Mutating an antibody against a Rhodospirillales aromatic compounds catabolism protein

The target, an aromatic compounds catabolism protein from Rhodospirillales: MSSSDEPIDVADLVGFSAHLDLHLVEWSENFARMEVKVRGIHLNRSGIVHGGLYATLLDAAAGYTGVWTPPGADPKRAITLSLTTNYLGKTAAGKVICTSRCIGGGRSIFYAEGSVHDDQGQLLATGQSTHRIRTTWVPPAAEEASS

The starting antibody Fv, numbered sequentially along each chain: VH: QVQLQQSGAELVKPGASVKLSCKASGYDFTYADMYWVKQRPGQGLEWIGEIYPRRDTTNFNEKFKSKATLTVDKSSSTAYMQLSSLTSEDSAVYYCTRRLVNDYWGQGTLVTVSA VL: DIQMTQSPASLSVSVGETVTITCRASENINKLLAWYQQKQGKSPQLLVYAASRLADGVPSRFSGSGSGTQYSLKINSLQSEDFGSYYCQHLYGPPGTFGGGTKLEIK

Every structure and outcome here was computed, and nothing was measured.

The first variant was light Y92N. The tyrosine lay against target W27, W68 and P71 and hydrogen-bonded to the T69 backbone. The variant ranked far worse. Asparagine only grazed those side chains, probably being too small and polar to replace a ring on this hydrophobic patch.

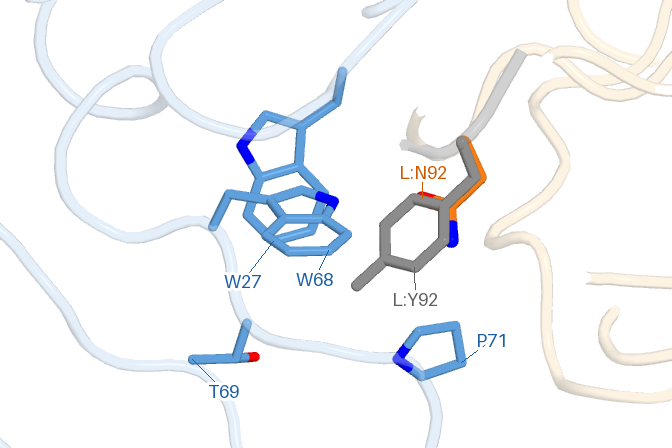
Light Y92N by target W27, W68, T69 and P71, with the old side chain gray, the new one orange and the target blue. The close-ups each come from a single predicted structure, whose polar contacts are dashed; a bond that most other predictions lack is treated as absent in the text.

Next came light Y49N + D56Q. Y49 touched target V25 and hydrogen-bonded to E35 and K95, while D56 formed a salt bridge with K95 near the like-charged D119. Predicted affinity hardly moved. N49 kept V25 and E35, but both links to K95 vanished. Relief of repulsion from D119 may have offset the loss.

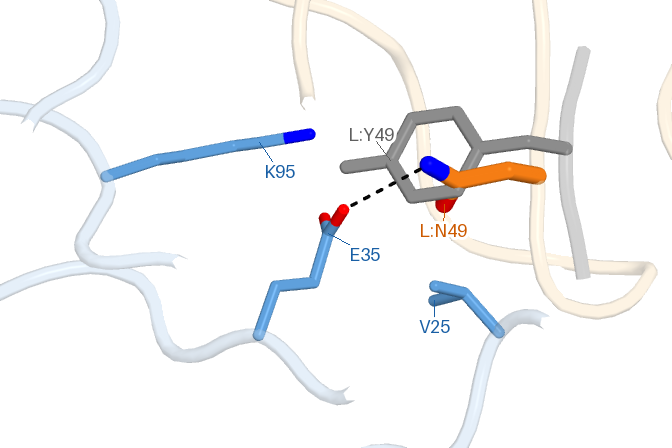
Light Y49N by target V25, E35 and K95.

Heavy R99N replaced an arginine that formed a salt bridge with target E26, hydrogen-bonded to S28 and leaned on F31. It was predicted to be very harmful. The complex could not be modelled reliably, perhaps because asparagine lacks the reach and charge to engage E26.

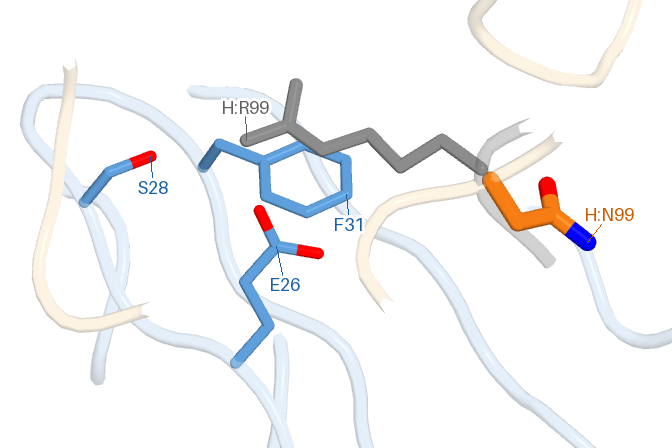
Heavy R99N laid onto the earlier pose, by target E26, S28 and F31.

Heavy R54L changed an arginine salt-bridged to target E113. It ranked better and became the current lead. Leucine scarcely reached E113, but heavy Y31 gained a backbone hydrogen bond to target H117, and heavy R99 met R33. With heavy R55 also paired to E113, the lost bridge may have been redundant, though the contacts do not clearly explain the gain.

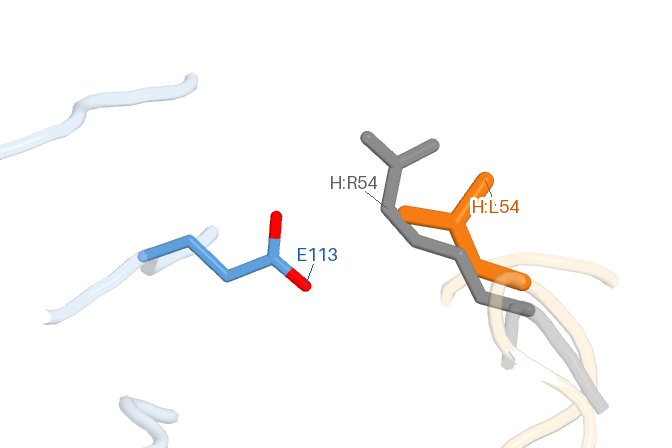
Heavy R54L by target E113.

Light R53N altered a residue that rested on target H23 and hydrogen-bonded to it. The mutation was predicted to be harmless and was not kept. Asparagine nearly lost touch with H23, suggesting that this contact contributed little.

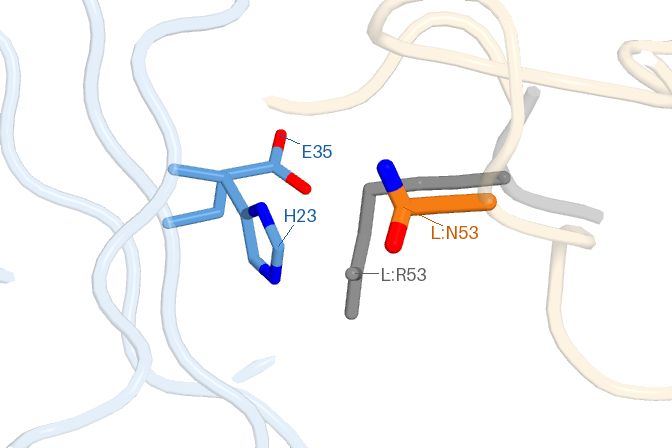
Light R53N by target H23 and E35.

Light G93Y put a ring on a glycine whose backbone hydrogen-bonded to that of target W27. Predicted affinity was much lower. Tyrosine found no stable partner, and heavy Y35 lost its hydrogen bond to target E26 as other contacts shifted. The loop probably needed glycine's small size or flexibility to lie against the target strand.

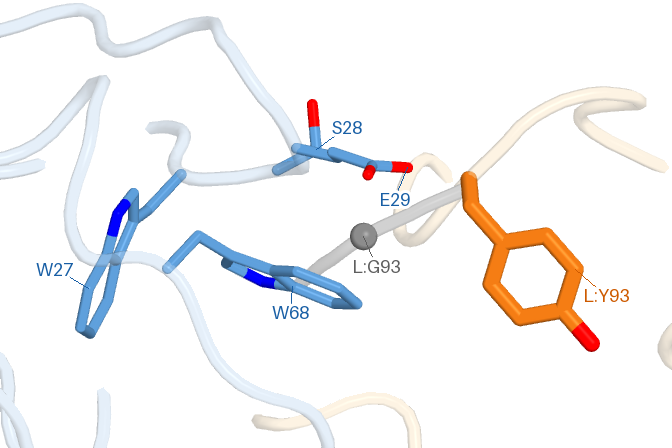
Light G93Y by target W27, S28, E29 and W68.

Heavy L100W enlarged a leucine that sat on target I97 and H117 and made a backbone hydrogen bond to R33. It ranked worse. Tryptophan kept I97 and H117 and reached G121, but heavy G26 and Y31 lost backbone hydrogen bonds to target Q122 and H117. The extra bulk may have nudged the neighboring loop away.

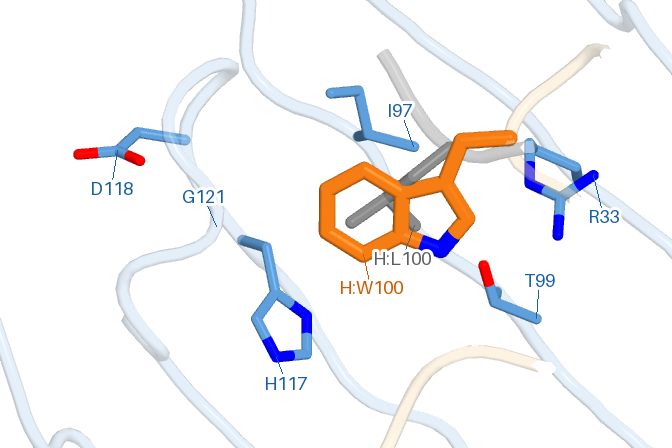
Heavy L100W by target R33, I97, H117 and G121.

Heavy Y52R swapped out a tyrosine lying against target R101. This was predicted to weaken binding greatly, and no trustworthy pose emerged. An aromatic ring suits an arginine neighbor, whereas another positive charge would likely repel it.

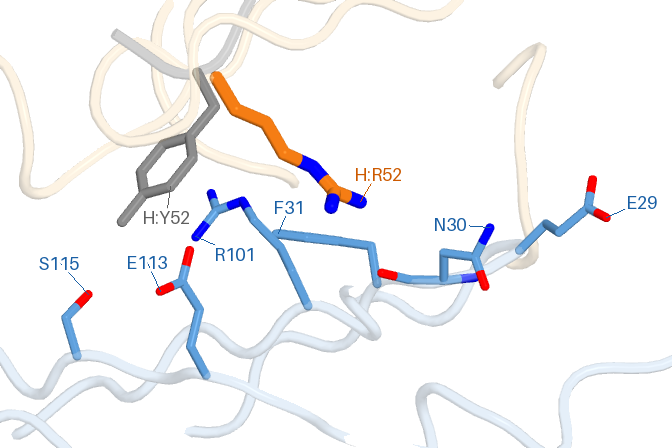
Heavy Y52R laid onto the earlier pose, by target F31, R101 and E113.

Heavy L100T put a smaller, polar residue in place of the leucine on target I97 and H117. Predicted affinity fell. Threonine only brushed R33, and the backbone bonds lost with tryptophan disappeared again. Together, these variants suggest that the site prefers a medium-sized hydrophobic side chain.

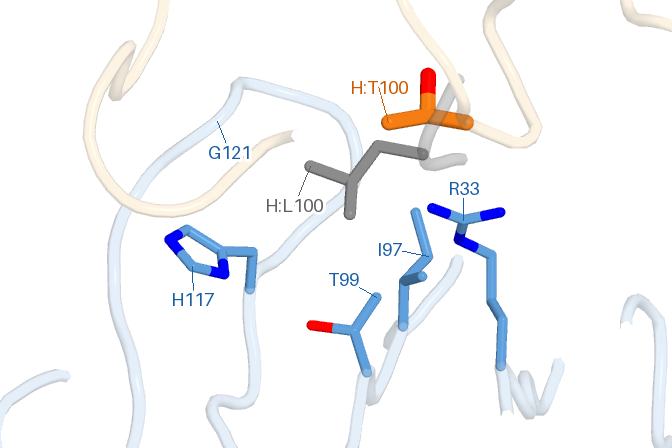
Heavy L100T by target R33, I97, H117 and G121.

Heavy Y52R + R99N combined earlier mutations. In the current lead, Y52 touched target R101, and R99 lay against the like-charged R33. The pair ranked far worse and gave no dependable pose. Any relief of repulsion at R33 evidently could not rescue mutations that were each predicted to be harmful alone.

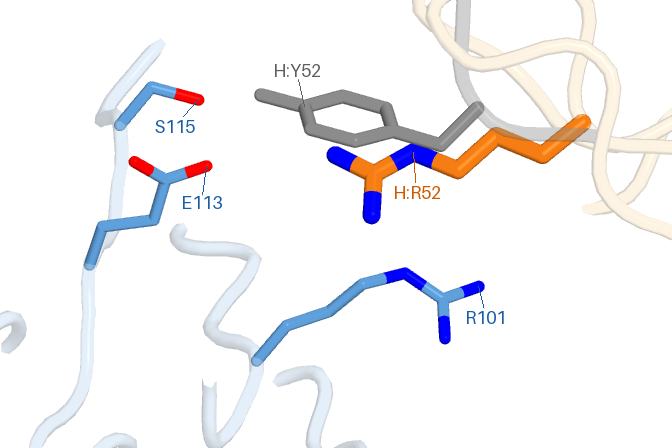
Heavy Y52R by target R101, E113 and S115.

Heavy D28S + light E27D changed both chains. Heavy D28 touched target Q122 and L123 and hydrogen-bonded to the backbones of G121 and L123, while light E27 rested on P71. The pair was predicted to be helpful and became the current lead. Serine kept those hydrogen bonds and added one to Q122, light D27 stayed on P71, and heavy R98 bonded to the target Q120 backbone. A small, neutral residue may suit a segment near the acidic target D118 and D119, but neither mutation was tried alone.

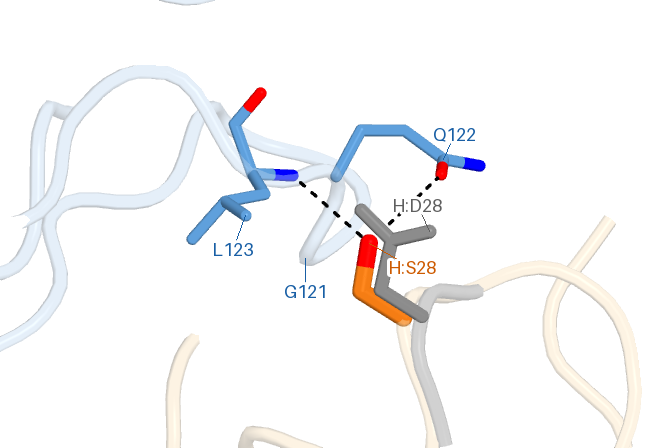
Heavy D28S by target G121, Q122 and L123.

Light P94R replaced a proline touching target S28. Predicted affinity rose, making this the current lead. Arginine retained S28 and hydrogen-bonded to the target E29 backbone, while light G93 gained a backbone bond to S28. Removing proline may have let the loop settle closer, and a positive charge plausibly suits this acidic stretch.

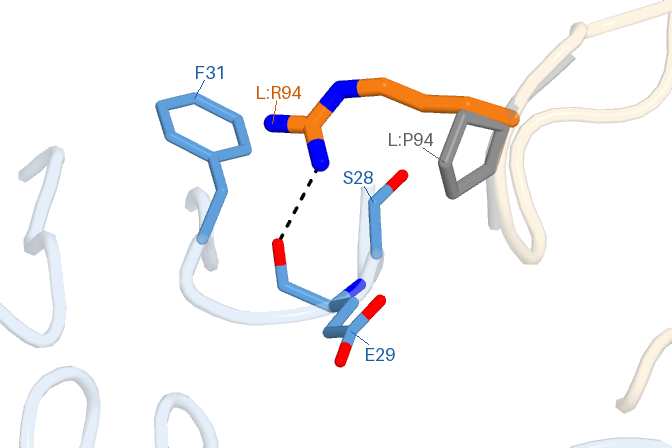
Light P94R by target S28, E29 and F31.

Light L91S shortened a leucine that touched target E26 and paired backbone to backbone with W27. It ranked level with the current lead, which stayed in place. Serine preserved both contacts and added a hydrogen bond to the V25 backbone, perhaps making up for its smaller surface.

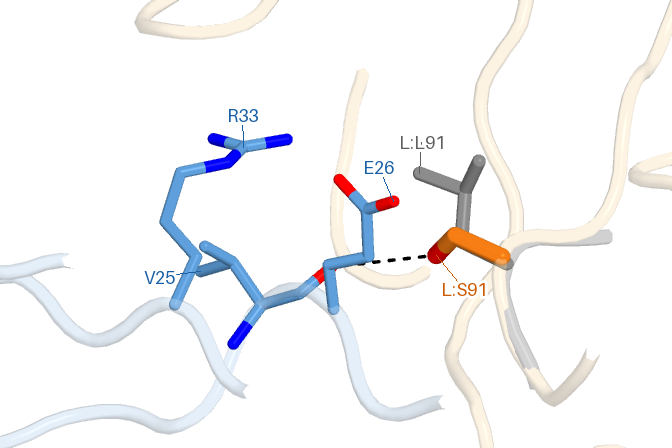
Light L91S by target V25, E26 and R33.

Light L91V tried a branched side chain at the same spot, against target E26 and W27. This was predicted to be harmless and was not carried forward. Valine kept leucine's contacts, so the backbone pairing seemed to matter more than the side chain.

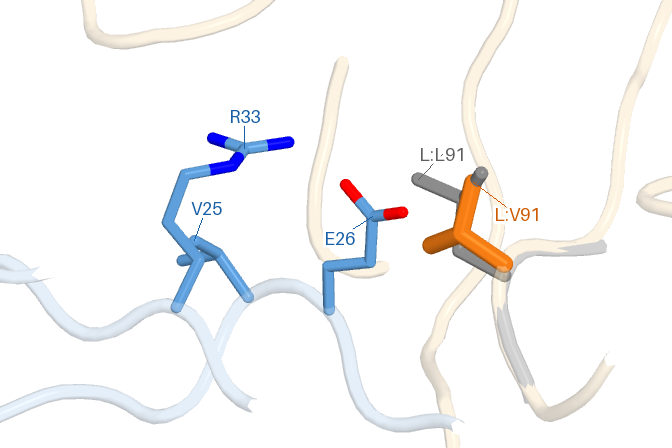
Light L91V by target V25, E26 and R33.

Heavy V101I lengthened a valine nestled against target K95, I97 and D119. Predicted affinity was similar, and valine stayed. Isoleucine traded D119 for V25 and E35. Heavy N102 gained a hydrogen bond to the D119 backbone while heavy S28 lost its bond to target Q122, so the changes may have cancelled.

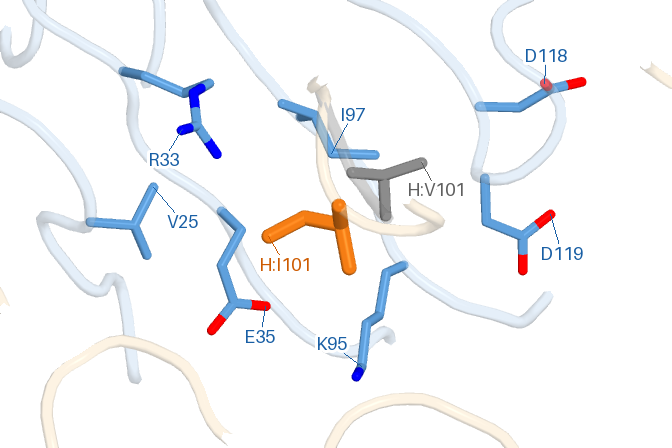
Heavy V101I by target V25, E35, K95, I97 and D119.

Light L54M altered a leucine that only skimmed target K95. The ranking was essentially unchanged, and leucine remained. Methionine was just as peripheral, which probably left it little to influence.

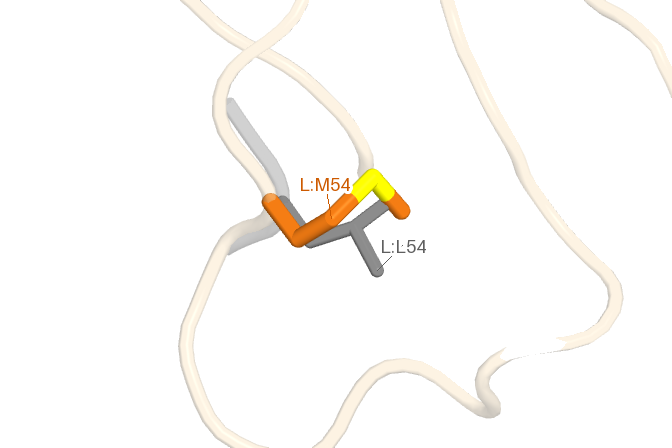
Light L54M, with no target residue near enough to draw.

Light N30S replaced an asparagine resting on target A11. It was predicted neither to strengthen nor to weaken binding, and was left out. Serine hydrogen-bonded to target D9 instead, apparently an even exchange.

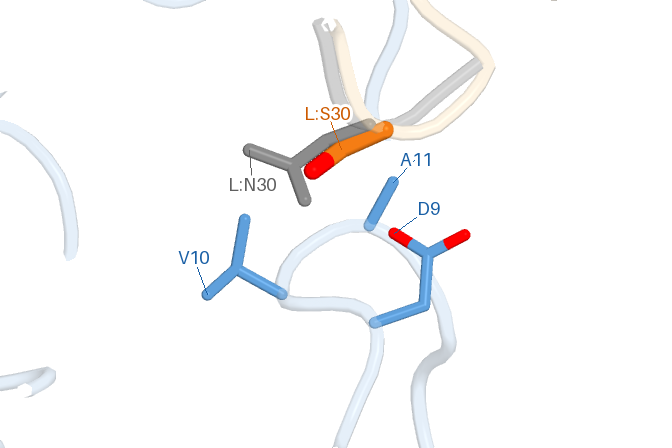
Light N30S by target D9, V10 and A11.

The best design carried heavy D28S + R54L and light E27D + P94R. It ranked far better than the start, with a confidently modelled interface.

Its sequence: VH: QVQLQQSGAELVKPGASVKLSCKASGYSFTYADMYWVKQRPGQGLEWIGEIYPLRDTTNFNEKFKSKATLTVDKSSSTAYMQLSSLTSEDSAVYYCTRRLVNDYWGQGTLVTVSA VL: DIQMTQSPASLSVSVGETVTITCRASDNINKLLAWYQQKQGKSPQLLVYAASRLADGVPSRFSGSGSGTQYSLKINSLQSEDFGSYYCQHLYGRPGTFGGGTKLEIK

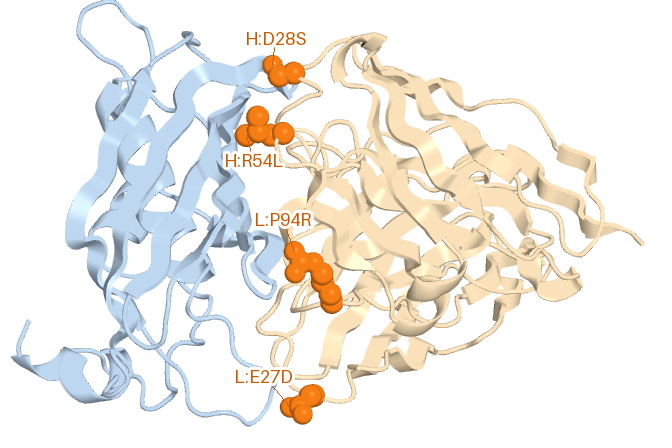
The whole final complex, with the target pale blue, the binder pale orange and the mutated side chains as orange spheres.

Against this target, the predictions favored an aromatic ring at light 92 for target W27, W68 and P71, and another at heavy 52 for target R101. They favored backbone hydrogen bonds along target W27 to E29, with glycine at light 93, arginine at light 94 and some freedom at light 91. Heavy 100 did best with a medium hydrophobic residue near target H117. Arginine was preferred to asparagine at heavy 99, although it had no clear contact in the final model. Leucine outranked arginine at heavy 54, and serine at heavy 28, tried only alongside light E27D, fitted target G121 to L123.

Light 30, 53 and 54 and heavy 101 tolerated the changes tried, as did light 49 and 56 together. The predictions argued against shrinking the ring at light 92, crowding light 93, making heavy 100 much larger or small and polar, and putting a positive charge at heavy 52 opposite target R101.